Scientist: The target is a MADF domain-containing protein from Obtectomera, possibly just one domain of it: MACSKEKEVLFNVLDLYRDMPYLWLKSHKDYSNQPLRTEGFRVLLEIYKTFDEKATVKTIKNKLMNMRTNANARFANELAAVFSRV

The starting binder is a nanobody, numbered sequentially along its chain: QVQLVESGGGLVQAGGSLRLSCAASGSISNFHFIGWYRQAPGKERELVAAIIRSGNIQYADSVKGRFTISRDNAKNTVYLQMNSLKPEDTAVYYCNFYGRLYRGGRTEAYDYWGKGTPVTVSS

Modelled complex:
Amino acid sequence: MACSKEKEVLFNVLDLYRDMPYLWLKSHKDYSNQPLRTEGFRVLLEIYKTFDEKATVKTIKNKLMNMRTNANARFANELAAVFSRV
Amino acid sequence: QVQLVESGGGLVQAGGSLRLSCAASGSISNFHFIGWYRQAPGKERELVAAIIRSGNIQYADSVKGRFTISRDNAKNTVYLQMNSLKPEDTAVYYCNFYGRLYRGGRTEAYDYWGKGTPVTVSS
Repeated sequence: MACSKEKEVLFNVLDLYRDMPYLWLKSHKDYSNQPLRTEGFRVLLEIYKTFDEKATVKTIKNKLMNMRTNANARFANELAAVFSRV
Repeated sequence: QVQLVESGGGLVQAGGSLRLSCAASGSISNFHFIGWYRQAPGKERELVAAIIRSGNIQYADSVKGRFTISRDNAKNTVYLQMNSLKPEDTAVYYCNFYGRLYRGGRTEAYDYWGKGTPVTVSS
């Protein structure tokens, strides 16, 4: 269960992530655009580091993957809003 | 091309205030992320405050309640109001605009940085 501080930070990460469909929409024309993906995840990481200063790109990628897998169990309302456009 | 110019840095006593400005040479209304970062000597650059395109704001815990980020789209300027300054706030402060640019049928990220404005907080 994420603490309230982490939930606030993750909400902002997810809000920005939603605006970067090339990171999660496999049909997006830039889905395989590695430079664009690298820059996108860097910015998401910078936001997440305000909670966990030791986080890496791997940390945020795993967190996003787990939230997509467990959407109904943890952040159902927030994640539904993020992924409602998929 | 967008150029960013920071101003408002300087020397201030602990407990004092400074207001940083970041003037953009073009529109800042078409961004994903606007951020203030800082880098102290011997440390990694860190995010201090950010405005996300939705209007949501994120602060580093170390500045929460003391710093306020804001923007004026008509002036293409973003601000960082820094109150109750501490010696540990001493750093070079940078503004950053991150967004997407659709040009010629391609998506490109634009990632503009200012040159930085030094802030020194003396005890």

Colleague: All the structures and binding effects here come from computation, not measurement.

Scientist: My claim for the first step is that Y59I gives a better predicted binder than the starting design. Agree or disagree?

Colleague: Disagree; it is predicted to bind worse. Tyr59, in the binder's CDR2 loop, only grazes target Thr50, and isoleucine does the same. Binder Ala60 even gains a contact with Thr50, so the contacts don't explain the loss. The starting sequence remains the working design.

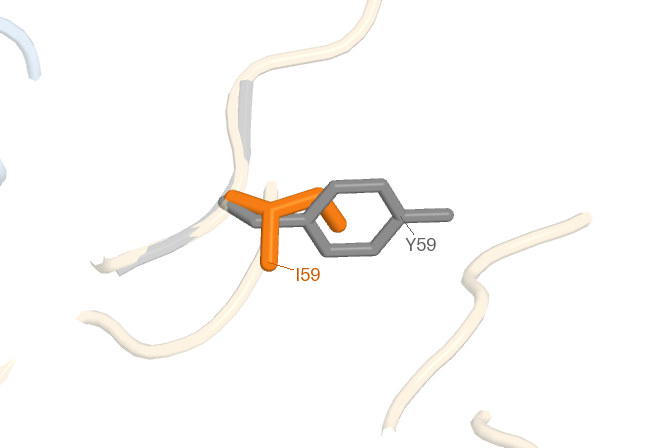
Y59I, with no target residue near enough to draw; close-ups show the old side chain in gray, the new in orange and any target residues in blue. Throughout, dashed lines are the polar contacts of just the one model drawn; the discussion ignores those that don't recur across predictions.

Scientist: Tell me if S54N with Q58R compromises predicted binding.

Colleague: Yes, severely. In CDR2, Ser54 hydrogen-bonds to target Asp15, while Gln58 lies against target Val9 and Thr50 and hydrogen-bonds to Asn12. The variant has no reliable placement on the target. Larger side chains may disrupt those bonds, but neither edit can be blamed alone, and both are dropped.

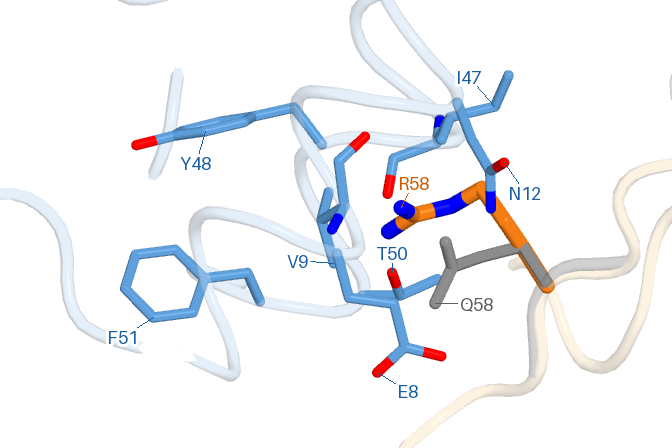
Q58R, with the variant laid onto the earlier design's pose, near target Val9, Asn12 and Thr50.

Scientist: Up, down, or flat: modelled binding after F33W and R53K?

Colleague: Far down, so neither stays. Phe33 in CDR1 rests on the target's hydrophobic Val43 and Ile47, and Arg53 in CDR2 forms a salt bridge with target Asp19. Tryptophan may be too bulky, or lysine too short despite keeping the charge, but the new pose is too uncertain to tell.

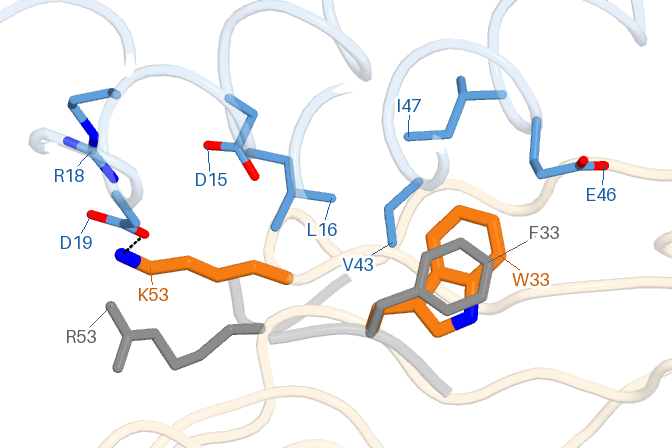
F33W and R53K among target residues including Leu16, Asp19, Val43 and Ile47.

Scientist: I claim that S54I improves on the working design. Do you agree?

Colleague: No, its computed binding is weaker, and serine stays. Isoleucine has no hydroxyl to offer target Asp15, and a greasy group probably suits that carboxylate poorly. This is an inference, since the variant's contacts can't be assigned with confidence.

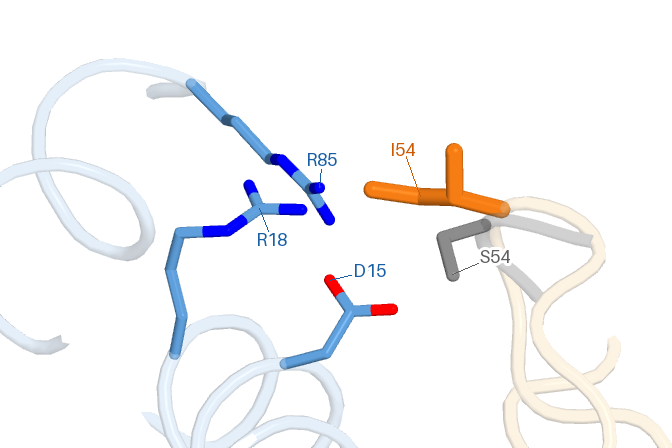
S54I beside target Asp15, Arg18 and Arg85.

Scientist: Does combining S54G and Y59S compromise binding?

Colleague: Yes, the predicted loss is large, and the pair is discarded. Glycine removes the side chain that bonds to target Asp15 and may loosen the loop, while serine replaces the ring that skims target Thr50. No trustworthy pose emerges to show what happens instead.

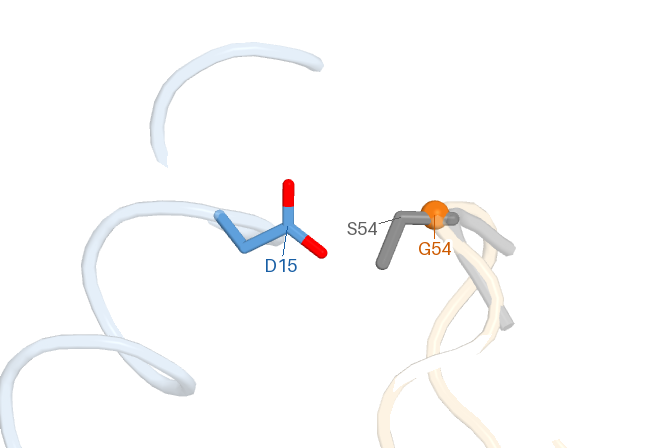
S54G next to target Asp15.

Scientist: Is binding up, down, or flat after Q58T?

Colleague: Down, by prediction, so the working design keeps Gln58. Threonine is still polar, but it may be too short to span target Val9, Asn12 and Thr50 as glutamine does. How this variant sits is unresolved.

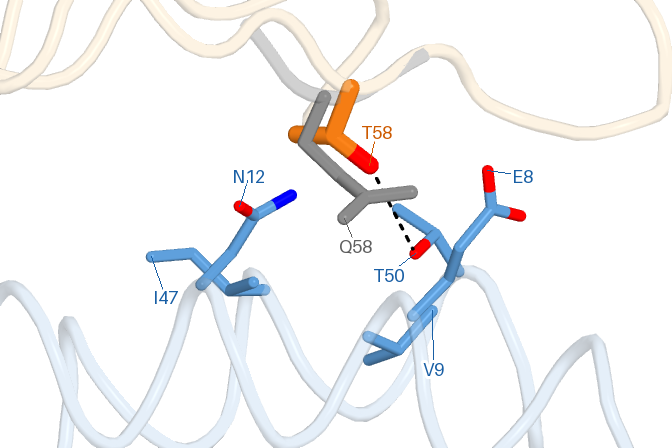
Q58T with target Glu8, Val9, Asn12, Ile47 and Thr50.

Scientist: Suppose I say S54P plus G105F makes a better binder. Agree or disagree?

Colleague: Disagree; it is expected to bind far worse, with no dependable pose, and is set aside. Proline cannot replace serine's hydrogen bond to target Asp15, and it constrains the backbone. Phenylalanine adds bulk in CDR3 where Gly105 only brushes target Lys29. Either edit could contribute.

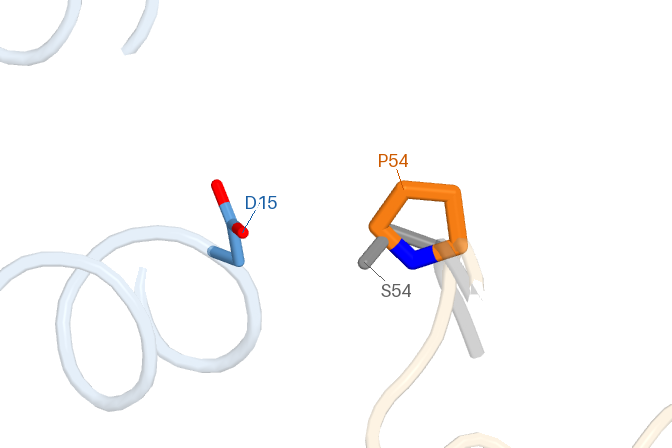
S54P alongside target Asp15.

Scientist: Tell me whether I52R with N56R hurts binding.

Colleague: It does, badly, in the prediction, so both are left behind. Binder Ile52 leans on target Asn12, and binder Asn56 hydrogen-bonds to that same residue. Two long, positive side chains may crowd this spot despite the acidic target residues nearby, though there is no convincing pose to check.

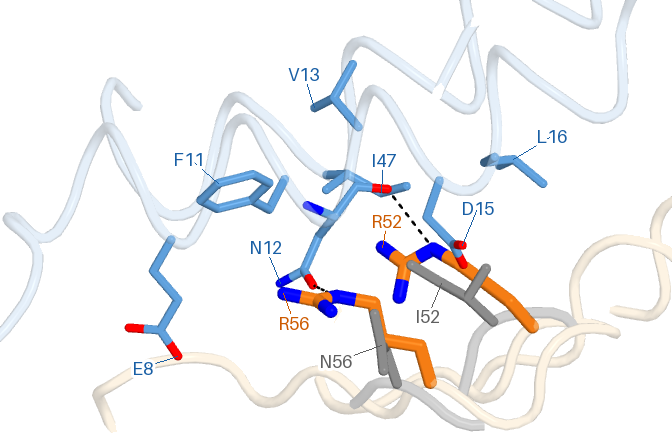
I52R and N56R near target Glu8, Asn12, Asp15 and Leu16.

Scientist: Up, down, or flat for Y59S on its own?

Colleague: Predicted binding goes down, and Tyr59 stays. Serine, like tyrosine, scarcely reaches target Thr50, and binder Gln58 gains a hydrogen bond to that threonine. Again the contacts don't account for the loss. Since isoleucine also does worse here, the tyrosine may support the binder's own structure.

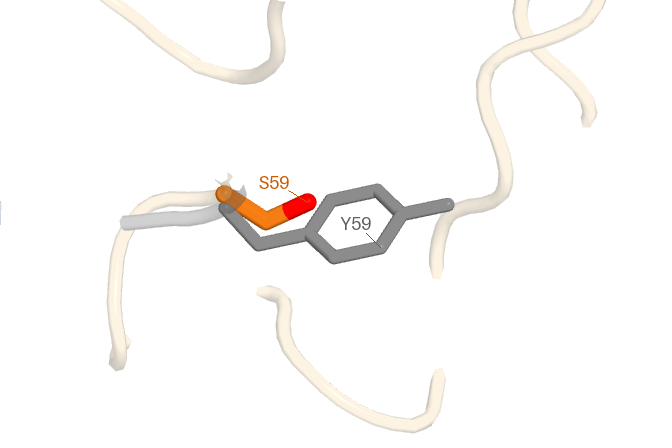
Y59S, with no target residue within drawing distance.

Scientist: Claim: H32K with Q58K beats the working design. Agree or disagree?

Colleague: Disagree; modelled binding is much weaker, and neither is kept. His32 in CDR1 contacts target Leu16, and Gln58 bonds to target Asn12, but the lysines can't be placed reliably. Every replacement of Gln58 so far accompanies a loss, which suggests its amide and reach matter, though H32K may share the blame.

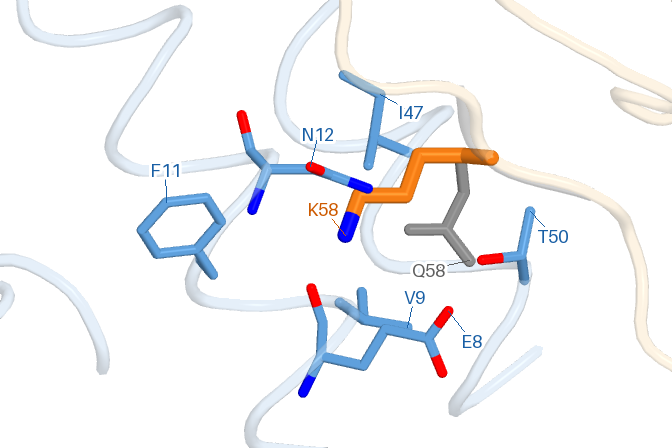
Q58K, with the variant superimposed on the earlier design's pose, beside target Val9, Asn12 and Thr50.

Scientist: Does N56D compromise binding?

Colleague: Yes, predicted binding falls steeply, so Asn56 remains. Its amide hydrogen-bonds to target Asn12. Aspartate is similar in size, but its side chain cannot donate a hydrogen bond and brings negative charge near target Asp15. Repulsion is plausible, although the variant's pose is uncertain.

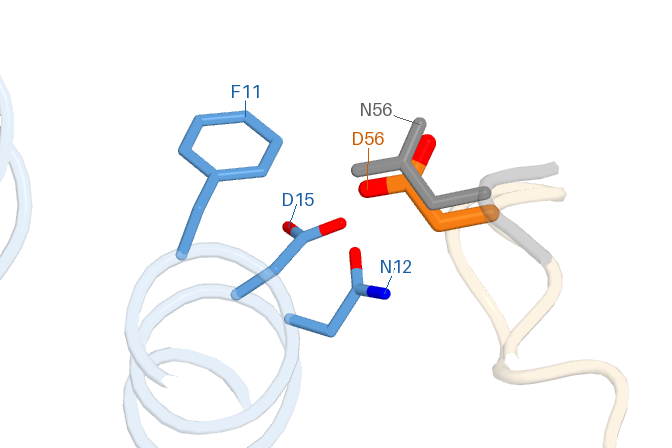
N56D with target Phe11, Asn12 and Asp15.

Scientist: Binding after R100I: up, down, or flat?

Colleague: Up, by a large predicted margin. Arg100 in CDR3 lies against target Tyr22, whereas isoleucine settles onto target Met20. Binder Thr107 now meets Tyr22 and adds a backbone hydrogen bond to target Asp30. A nonpolar side chain probably suits the methionine's surroundings better and may let the loop seat more closely. R100I joins the working design.

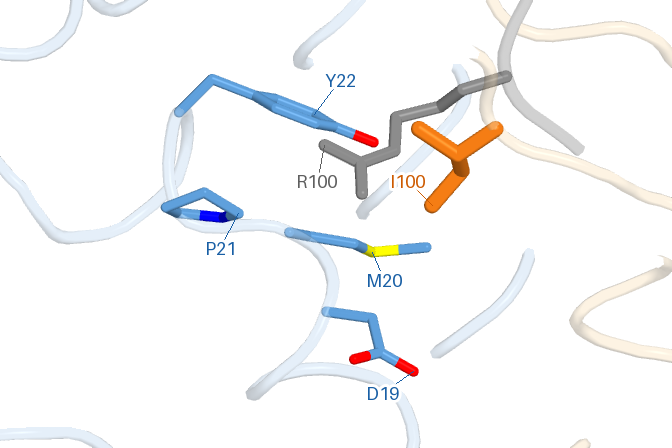
R100I beside target Asp19, Met20, Pro21 and Tyr22.

Scientist: I claim that adding H32N and Y102D gives a better binder. Agree or disagree?

Colleague: Agree, it is predicted to bind better, and both edits are carried forward. In the working design His32 rests against target Asp19, and asparagine turns that into a hydrogen bond. Binder Tyr102 bonds to the backbone of Asp19, while Asp102 has no lasting target contact. Elsewhere, binder Tyr98 gains a hydrogen bond to target Glu39, and binder Asn56 loses its bond to Asn12. The new bonds may outweigh the lost ones, but this step doesn't separate the edits.

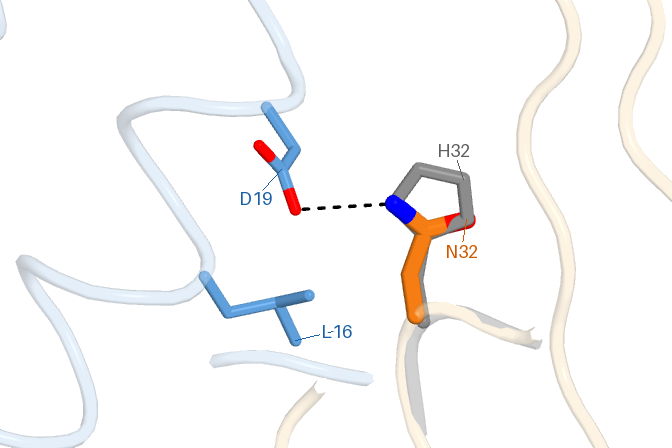
H32N near target Leu16 and Asp19.

Scientist: Tell me if R103G with A109L compromises binding.

Colleague: No, computed binding is intact, at about the same level. Binder position 103 has no steady hold on the target either way. Leu109 fits against target Leu36 and Glu39, which alanine hardly reaches. Binder Lys64 gains a salt bridge to target Glu8, and binder Asp102 a hydrogen bond to target His28. However, binder Phe33 loses target Val43 and binder Leu47 loses target Glu46, perhaps cancelling the gains. Neither edit is adopted.

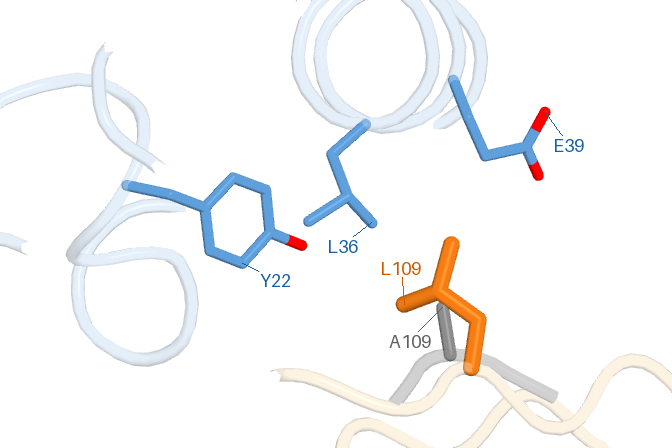
A109L with target Tyr22, Leu36 and Glu39.

Scientist: Up, down, or flat with S29A and R106P?

Colleague: Flat, in the prediction. Neither serine nor alanine at binder position 29 engages the target consistently, and proline, like Arg106, only skims target Lys29 and Asp30. Binder Asp102 gains a salt bridge to that lysine without evident benefit. The working design is unchanged.

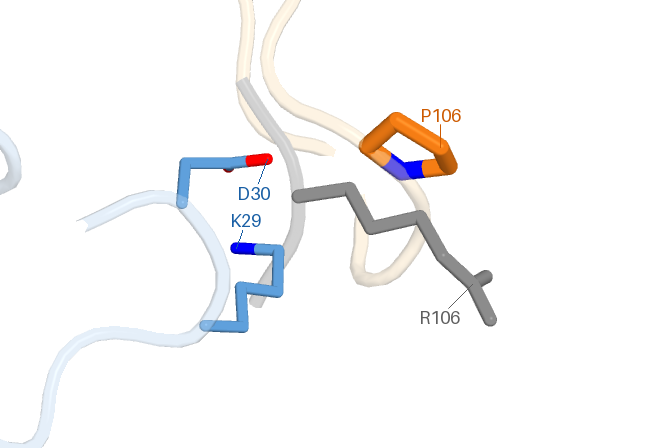
R106P next to target Lys29 and Asp30.

Scientist: Claim: I52L with R106P binds better than the working design. Agree or disagree?

Colleague: Disagree; they are predicted to be about equal, so the edits aren't kept. Binder Ile52 now contacts target Asn12, Asp15 and Leu16, and leucine keeps all but Leu16. Position 106 stays at the fringe. Salt bridges appear from binder Lys64 to target Glu8 and from binder Asp102 to target Lys29, with no net gain.

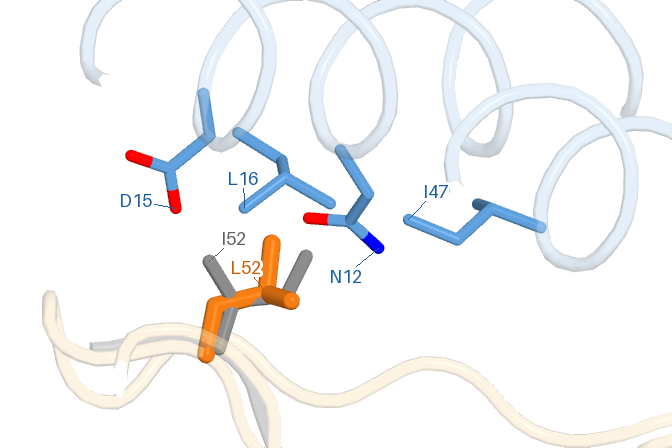
I52L among target Asn12, Asp15, Leu16 and Ile47.

Scientist: Is binding compromised by I52V with D111E?

Colleague: No, modelled binding holds about level. Of isoleucine's target contacts, the smaller valine retains only Asp15. Binder Glu111, like aspartate, sits near the negative charge of target Glu39, but it also makes a salt bridge with target Arg42. Binder Asn56 switches its hydrogen bond from Asp15 to Asn12, and binder Leu47 loses target Glu46. The exchanges seem to balance, and the working design stands.

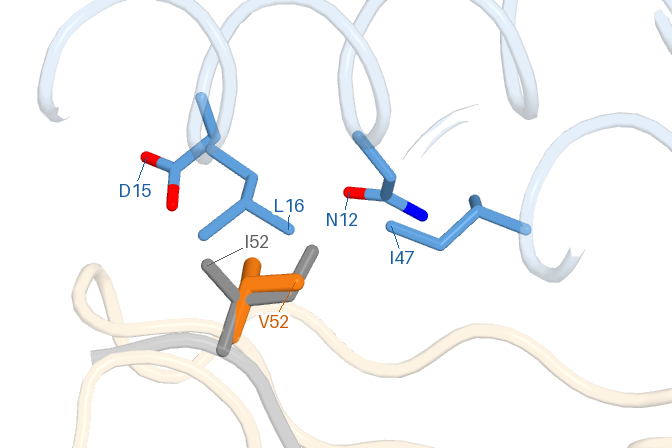
I52V among target Asn12, Asp15, Leu16 and Ile47.

Scientist: Up, down, or flat: binding after Y98N and I100W?

Colleague: Predicted flat, so neither is taken up. Binder Asn98 keeps tyrosine's hydrogen bond to target Glu39 and its contact with Val43, but loses Met20. Trp100 gives up isoleucine's contacts with target Asp19 and Met20 and just grazes Leu36. Binder Asn32 trades its Asp19 bond for contact with Met20, binder Arg53 lies against Asp19, and binder Tyr37 gains a hydrogen bond to target Glu46. Binder Phe33 and Leu47 lose target Leu16 and Glu46, respectively. The rearrangement may compensate for what is lost.

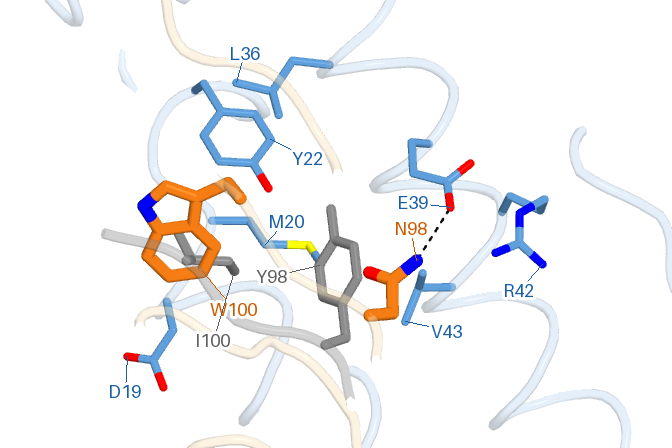
Y98N and I100W near target Asp19, Met20, Leu36, Glu39 and Val43.

Scientist: Which design comes out best overall?

Colleague: The one carrying H32N, R100I and Y102D, which has a confidently modelled interface and is predicted to bind far better than the start: QVQLVESGGGLVQAGGSLRLSCAASGSISNFNFIGWYRQAPGKERELVAAIIRSGNIQYADSVKGRFTISRDNAKNTVYLQMNSLKPEDTAVYYCNFYGILDRGGRTEAYDYWGKGTPVTVSS

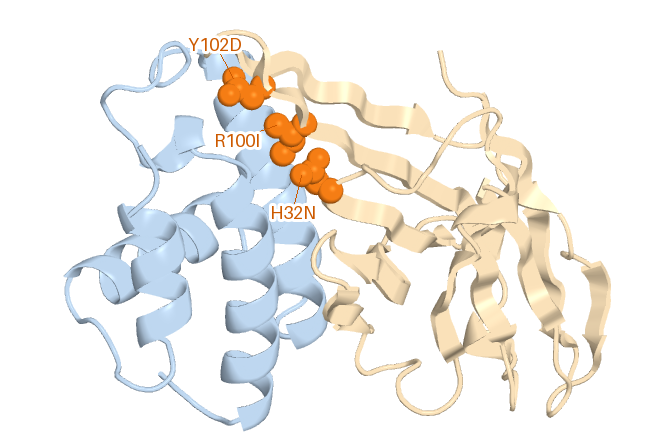
The whole final complex, with the target pale blue, the binder pale orange and the side chains that differ from the start as orange spheres.

Scientist: So what does this target want from a binder?

Colleague: The predictions favor well-fitted polar partners along the target helix bearing Asn12, Asp15 and Asp19. On the binder, that means Gln58 for Asn12, Ser54 and Asn56 for Asp15, and Asn32 and the positive Arg53 for Asp19. They also favor nonpolar cover: binder Phe33 over target Leu16, Val43 and Ile47, framework Tyr37 and Leu47 against target Glu46, and isoleucine rather than arginine at binder position 100, beside target Met20. Binder Tyr98 and Thr107 add hydrogen bonds to target Glu39 and Asp30.

They argue against replacing binder Ser54, Gln58 or Tyr59, putting an acid at 56, or introducing the pairs F33W with R53K and I52R with N56R. Leucine or valine at 52 appears tolerated in the combinations tried, while extra salt bridges around the rim bring no clear predicted gain.